# Side-chain swaps in a nanobody designed against a DUF3263 domain-containing protein

Target, a DUF3263 domain-containing protein: MALGGEESEQRRRFADSLRHADVSIEELWLRYFTLGGHAGQFEVEAYIHGAIALPALQRDILAHALNERLDELHSGAPRAPYSVDSPREAPDQTPDDEAGGQAGGGPEKESGER

Starting nanobody, numbered sequentially along its chain: QVQLQESGGGLVQAGGSLRLSCAASGSISGITSMGWYRQAPGKQRELVAVIIRTTPAYADSVKGRFTISRDNAKNTVYLQMDSLRPEDTAVYYCNAYVRSSPFEEYWGQGTQVTVSS

Backbone model:
Amino acid sequence: MALGGEESEQRRRFADSLRHADVSIEELWLRYFTLGGHAGQFEVEAYIHGAIALPALQRDILAHALNERLDELHSGAPRAPYSVDSPREAPDQTPDDEAGGQAGGGPEKESGER
Amino acid sequence: QVQLQESGGGLVQAGGSLRLSCAASGSISGITSMGWYRQAPGKQRELVAVIIRTTPAYADSVKGRFTISRDNAKNTVYLQMDSLRPEDTAVYYCNAYVRSSPFEEYWGQGTQVTVSS
Repeated sequence: MALGGEESEQRRRFADSLRHADVSIEELWLRYFTLGGHAGQFEVEAYIHGAIALPALQRDILAHALNERLDELHSGAPRAPYSVDSPREAPDQTPDDEAGGQAGGGPEKESGER
Repeated sequence: QVQLQESGGGLVQAGGSLRLSCAASGSISGITSMGWYRQAPGKQRELVAVIIRTTPAYADSVKGRFTISRDNAKNTVYLQMDSLRPEDTAVYYCNAYVRSSPFEEYWGQGTQVTVSS
């Protein structure tokens, strides 16, 4: 089935970000493992090639590991995307990324119901 | 800097066989995997088969019909394609990953495989 287009796109974008990250696949896998990843290095390499699928959590841990490296490098390269297979929790990025430390006053105090 | 040269594509009748070859040259000592992808008209490029170090992996659609092999002495990967079907019609691309920092991926120019019924 060709229904893996979104996963294939995630993998493709992951691979593109990886090319900018100054990280070997072995180092990437170690970071992924340290963050709680469960796939072995062969499975990660096979995923990058598109030979196997990984569960969404494992794909997201892998993306996080890569993005941490890009942040260490202060790289302007595109970050690896997270899974789009989790519509129940479609996070628009780390929701409390903390970037919202500024006082974003919410529209509270709307006692009226409407 | 790796160059990949594919050969072996062509026209074949359904049920037939073809063997693709891809020779790697250049800075090849760091190659950790080689494999084949394909792209049919109107479709996204998809993996067909890859050898990661010494272990092959295949897409489900080709298991049992295609065999990937690698001759390390010649730095050449082969794809034996048996029991070909019209849906195998595509441009087949050779791919190689190189162990480096940053990560490097190389592609061949592609070779057309057309399976007619």

All structures and changes in binding described here were computed predictions, not experimental observations.

## The CDR loops

The first candidate swapped T to Y at position 32 in CDR1 and S to T at position 100 in CDR3, and was expected to be a weaker binder than the starting design. Neither version could be placed reliably on the target, so there were no contacts to explain the difference. The starting design remained the current lead.

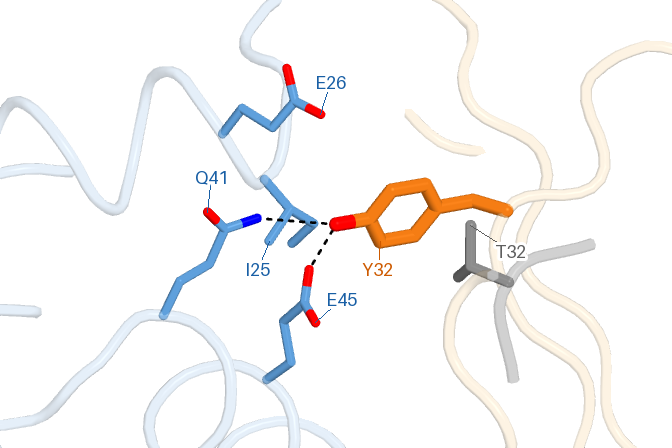
The T to Y swap at position 32 near target I25, E26, Q41 and E45, with the old side chain in gray, the new one in orange and target residues in blue. Each close-up shows one of several predicted models, with close polar atoms joined by dashes; a bond that most other predictions lack is treated as absent in the text.

Swapping S to V at position 100 and P to N at position 102 also gave what was expected to be a weaker binder. Its placement was just as uncertain, and both CDR3 swaps were dropped.

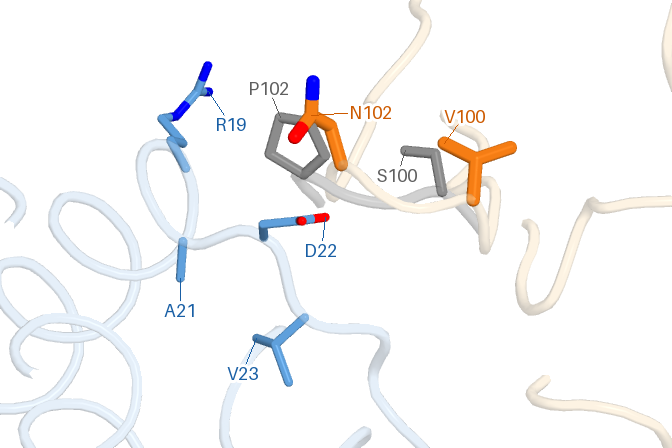
The S to V swap at position 100 and P to N swap at position 102, with target R19, A21, D22 and V23.

The next candidate combined V to N at position 50, A to I at position 57 and Y to W at position 97. It too was expected to bind more weakly and was set aside. With no dependable model of the complex, the decline could not be traced to any one swap.

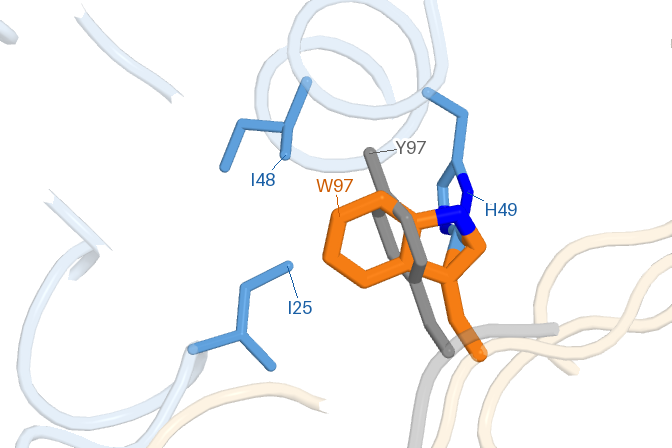
The Y to W swap at position 97, with target I25, I48 and H49.

A single CDR3 swap, R to S at position 99, was expected to make a stronger binder. The nanobody now took up a well-defined position, with its S99 resting against target I25. A long, charged arginine may have been hard to accommodate beside that hydrophobic residue, whereas a short serine could let the loop approach. This candidate became the current lead.

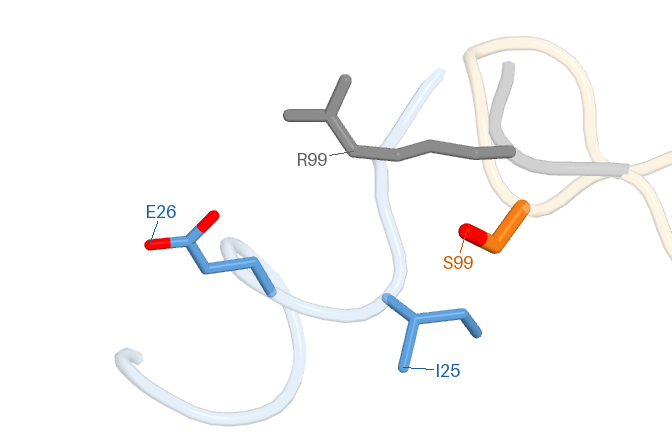
The R to S swap at position 99, with target I25 and E26.

## Around target F42, E45 and H49

With V to S at position 50 in CDR2, the nanobody was expected to be a weaker binder. Its V50 had lain against target H49, and the serine version no longer had a clear placement. Valine probably gave the histidine ring a nonpolar surface that a smaller, polar side chain could not supply. V50 was kept.

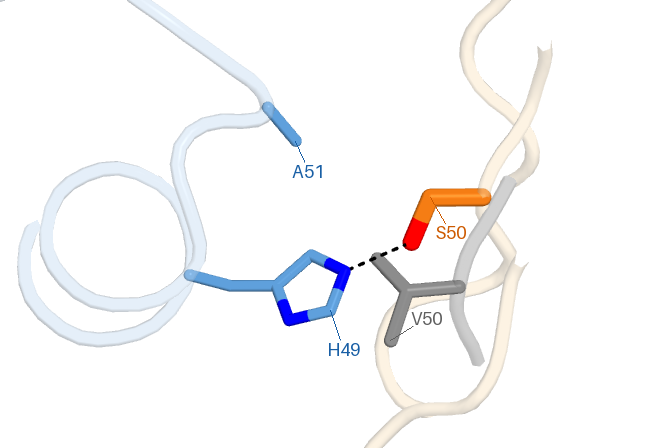
The V to S swap at position 50, with target H49 and A51.

Changing T to L at position 55 left the expected binding about the same. Both side chains leaned on target F42, so the extra hydrophobic bulk apparently added little. A hydrogen bond appeared between the nanobody's framework residue Y37 and target H49 without improving the overall result, and the current lead kept T55.

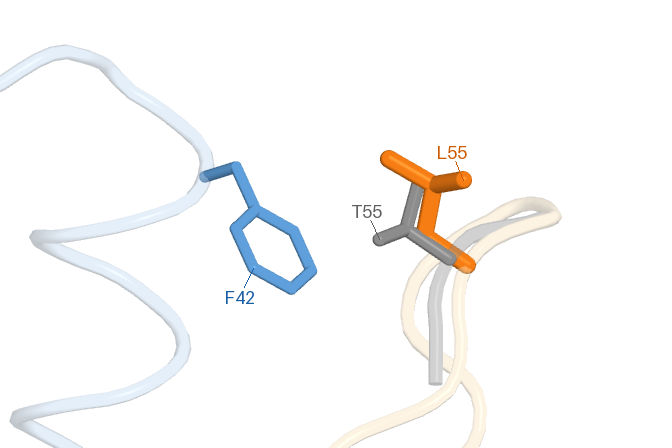
The T to L swap at position 55, with target F42.

A candidate carrying S to G at position 33 and I to T at position 52 was expected to be a far weaker binder. In the current lead, S33 hydrogen-bonded to target H49, while I52 fitted against target F42, E45, A46 and H49. The swaps removed the hydroxyl of one and much of the nonpolar surface of the other, and the model could no longer settle on a binding position. Either loss could have been responsible, and neither swap was kept.

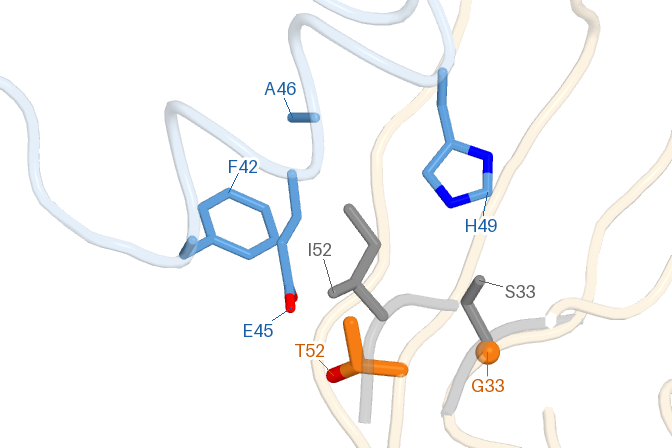
The S to G swap at position 33 and I to T swap at position 52, with target F42, E45, A46 and H49.

Pairing A to I at position 57 with Y to F at position 97 produced an expected stronger binder. The nanobody's A57 had only grazed target F42 and A51, but the longer isoleucine made firm contact with both. Its Y97 had lain against target H49, and F97 reached target E45 and I48 as well, as the nanobody shifted on the target.

Both swaps made the surface more hydrophobic, which plausibly suited this patch, although their contributions were not separated. I57 had also been in the earlier, weaker triple swap, but with different partners and with R99 still present. The pair was carried into the current lead.

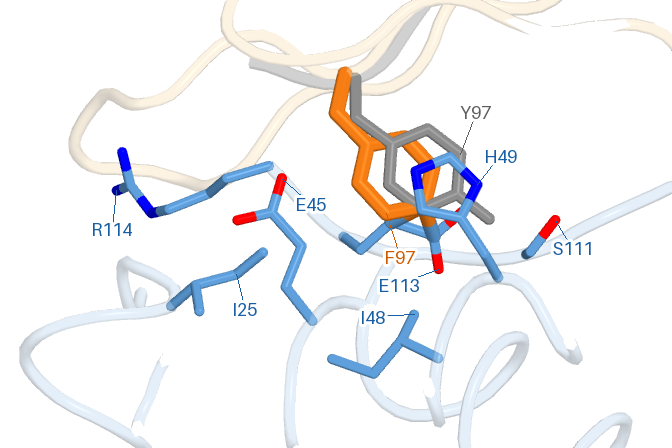
The Y to F swap at position 97, with nearby target residues including I25, E45, I48 and H49.

After a swap of T to G at position 54, the nanobody was expected to be a far stronger binder. Neither residue touched the target consistently, so contacts did not explain the gain. Glycine can adopt backbone angles that are unfavorable for threonine, and it may have eased the CDR2 turn that presents the nanobody's I52, T55 and I57. G54 joined the current lead.

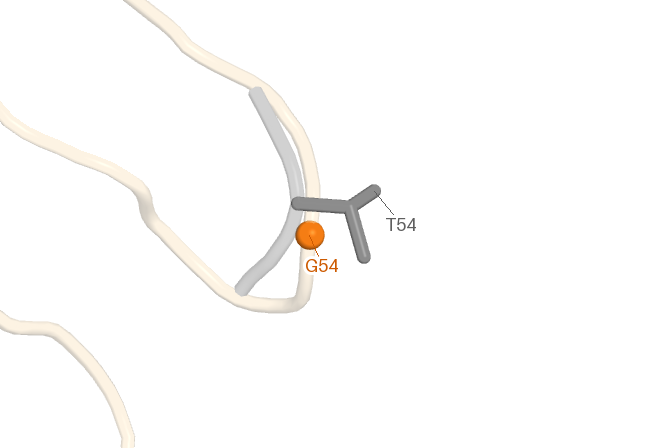
The T to G swap at position 54, with no target residue close enough to be drawn.

## CDR3 and target residues 18 to 25

Swapping S to Y at position 101 was expected to yield a far weaker binder. The tyrosine kept the serine's hydrogen bond to target D22 and added packing against that residue. Elsewhere, however, the nanobody's S33 lost its hydrogen bond to target E45 and its packing on target H49, and its F97 lost contact with target E45. Fitting the large ring into this version of the loop seemed to disturb the neighboring patch. The current lead was unchanged.

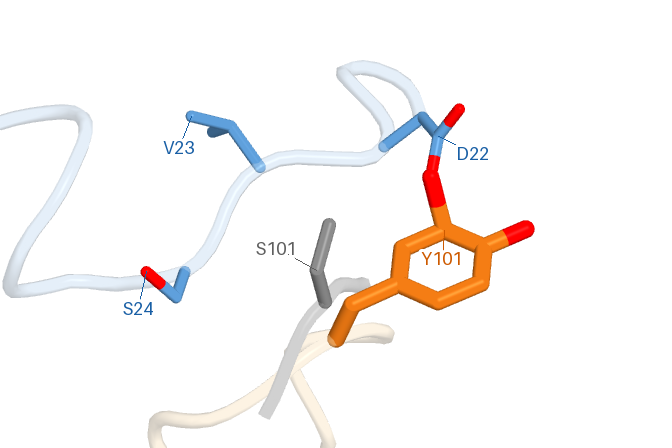
The S to Y swap at position 101, with target D22, V23 and S24.

The following candidate combined S to Y at position 101 with R to G at position 53 and P to T at position 102, and was expected to be a stronger binder. Where S101 had hydrogen-bonded to target D22, Y101 now formed a backbone-to-backbone hydrogen bond with target S24. T102 settled against target D22, whereas the proline had only brushed D22 and V23. The nanobody's S99 also gained a hydrogen bond to the backbone of target I25. In CDR2, glycine gave up the marginal contacts that R53 had made with target Q41 and E45.

Removing the proline may have freed CDR3 to align with the target's backbone and accommodate the tyrosine, but a contribution from G53 could not be excluded. All three swaps entered the current lead.

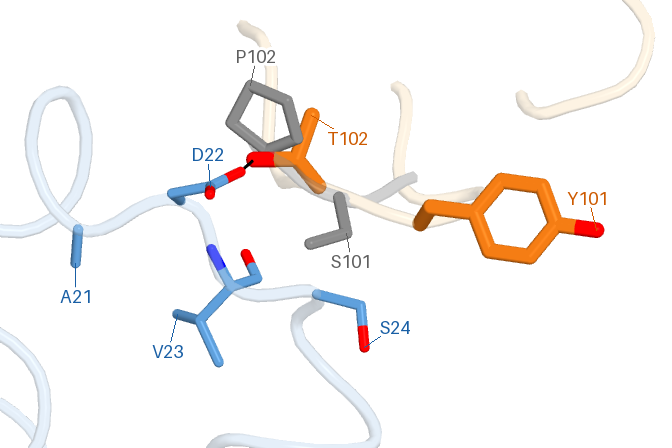
The S to Y swap at position 101 and P to T swap at position 102, with target A21, D22, V23 and S24.

Expected binding was essentially unchanged by Y to L at position 101. Leucine made the same backbone hydrogen bond with target S24, which suggested that in this loop arrangement the main chain mattered more than the aromatic ring. Y101 stayed.

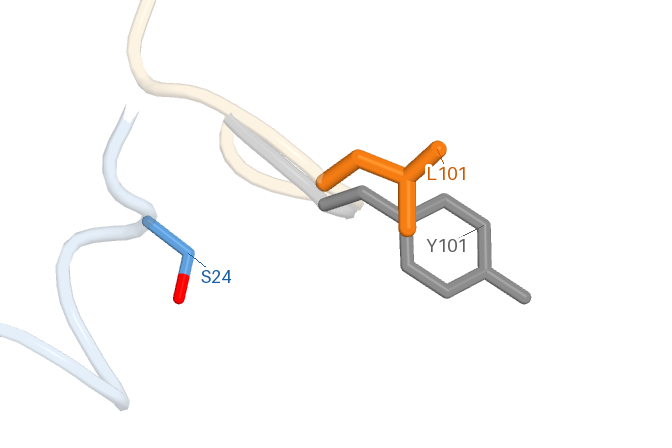
The Y to L swap at position 101, with target S24.

Three CDR3 swaps, F to Y at position 97, T to P at position 102 and F to W at position 103, were together expected to make a far weaker binder. The candidate had no reliable placement. In the current lead, F97 had contacted target E45, I48 and H49, and T102 had contacted target D22. F103 had nestled against target L18 and I25 while its backbone hydrogen-bonded to that of target V23. The restored hydroxyl, the rigid proline or the larger tryptophan ring could each have upset this fit, and all were discarded.

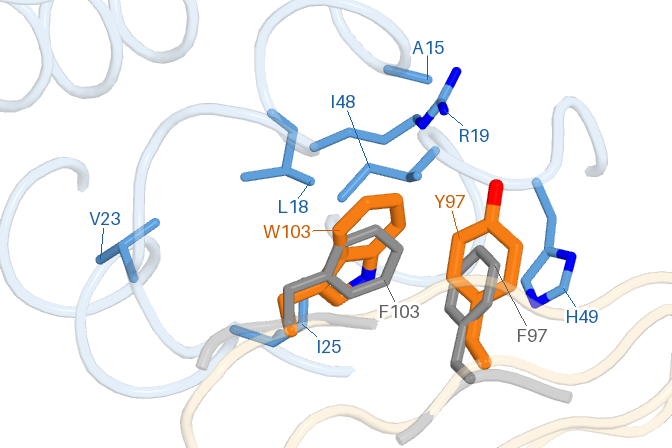
The F to Y swap at position 97 and F to W swap at position 103, with target residues including L18, V23, I25, I48 and H49.

On its own, F to S at position 103 was also expected to give a far weaker binder, again without a well-defined complex. Serine could in principle make the same backbone bond to target V23, so the likelier cause was the loss of the phenyl ring against hydrophobic target L18 and I25. The current lead retained F103.

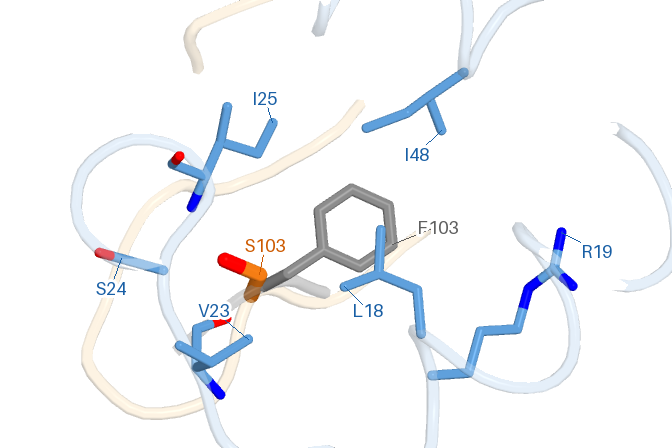
The F to S swap at position 103, with target residues including L18, R19, V23 and I25.

A charge reversal, E to R at position 104, made no appreciable difference to the expected binding. The nanobody shifted on the target, but neither side chain made a lasting contact, consistent with a position lying outside the interface. The swap was not adopted.

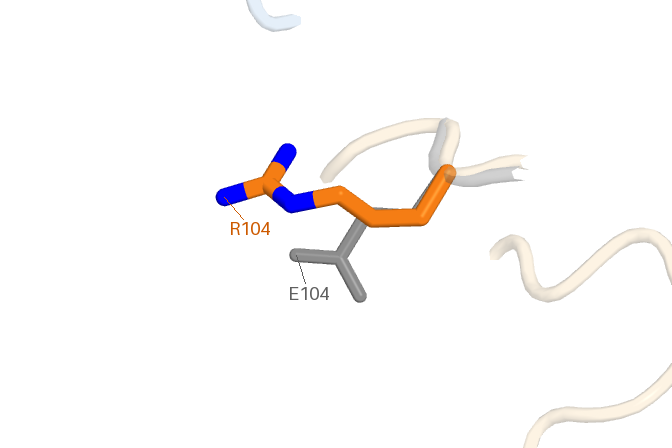
The E to R swap at position 104, with no target residue close enough to be drawn.

## CDR2 and CDR3 together

The candidate with T to V at position 55 and N to D at position 95 was expected to be a far weaker binder. The contacts did not account for this: valine sat against target F42 as threonine had, and aspartate skimmed target H49 as asparagine had. Since leucine had been tolerated at position 55, a poorly solvated negative charge at position 95 was a plausible cause, though it was not tested alone. Both swaps were dropped.

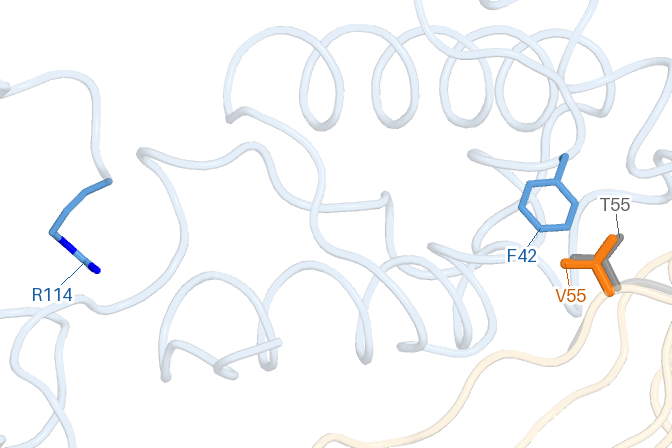
The T to V swap at position 55, with target F42 and R114.

Swapping G to V at position 53 and F to H at position 103 likewise gave an expected far weaker binder, which could not be placed with confidence. The nanobody's G53 had made no regular target contact, but a branched valine may have strained the CDR2 turn. Histidine offered a smaller, more polar ring where F103 had met target L18 and I25. The two effects could not be separated, and the current lead stood.

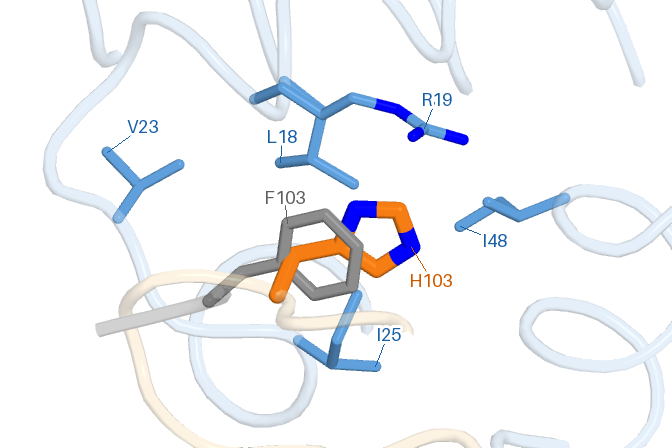
The F to H swap at position 103, with target L18, R19, V23, I25 and I48.

## The whole interface

The best design overall carried G53, G54, I57, F97, S99, Y101 and T102. It was expected to be a far stronger binder than the starting nanobody, and its interface was modelled with confidence.

Final sequence: QVQLQESGGGLVQAGGSLRLSCAASGSISGITSMGWYRQAPGKQRELVAVIIGGTPIYADSVKGRFTISRDNAKNTVYLQMDSLRPEDTAVYYCNAFVSSYTFEEYWGQGTQVTVSS

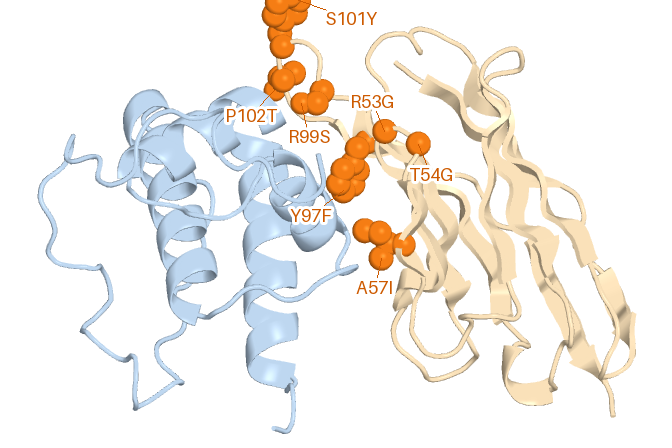
The final complex, with the target in pale blue, the nanobody in pale orange and the side chains that differ from the start as orange spheres.

## What this target wants from a binder

On the target's helical patch from F42 to H49 and the adjoining A51, the predictions favored hydrophobic cover from the nanobody's V50, I52, I57 and F97, supported by L47 and T55. Hydroxyl groups complemented this packing: nanobody T32 and S33 hydrogen-bonded to target E45, and S33 and Y37 to target H49.

Along target residues 18 to 25, the predictions favored a CDR3 that paired backbone to backbone with target V23 and S24, with phenylalanine at position 103 against target L18 and I25. A small serine suited position 99, and T102 lay against target D22. Nanobody E105 added a salt bridge to target R19, although no swap tested its value. Glycine was favored at position 54, probably for loop shape, while positions 55, 101 and 104 each tolerated an alternative.

The predictions argued against arginine at position 99, serine at position 50 or 103, and tyrosine at position 101 in a design that still had R53 and P102. Evidence against shrinking S33 or I52, placing aspartate at position 95, or using tryptophan or histidine at position 103 was less direct, because those swaps came only in combinations.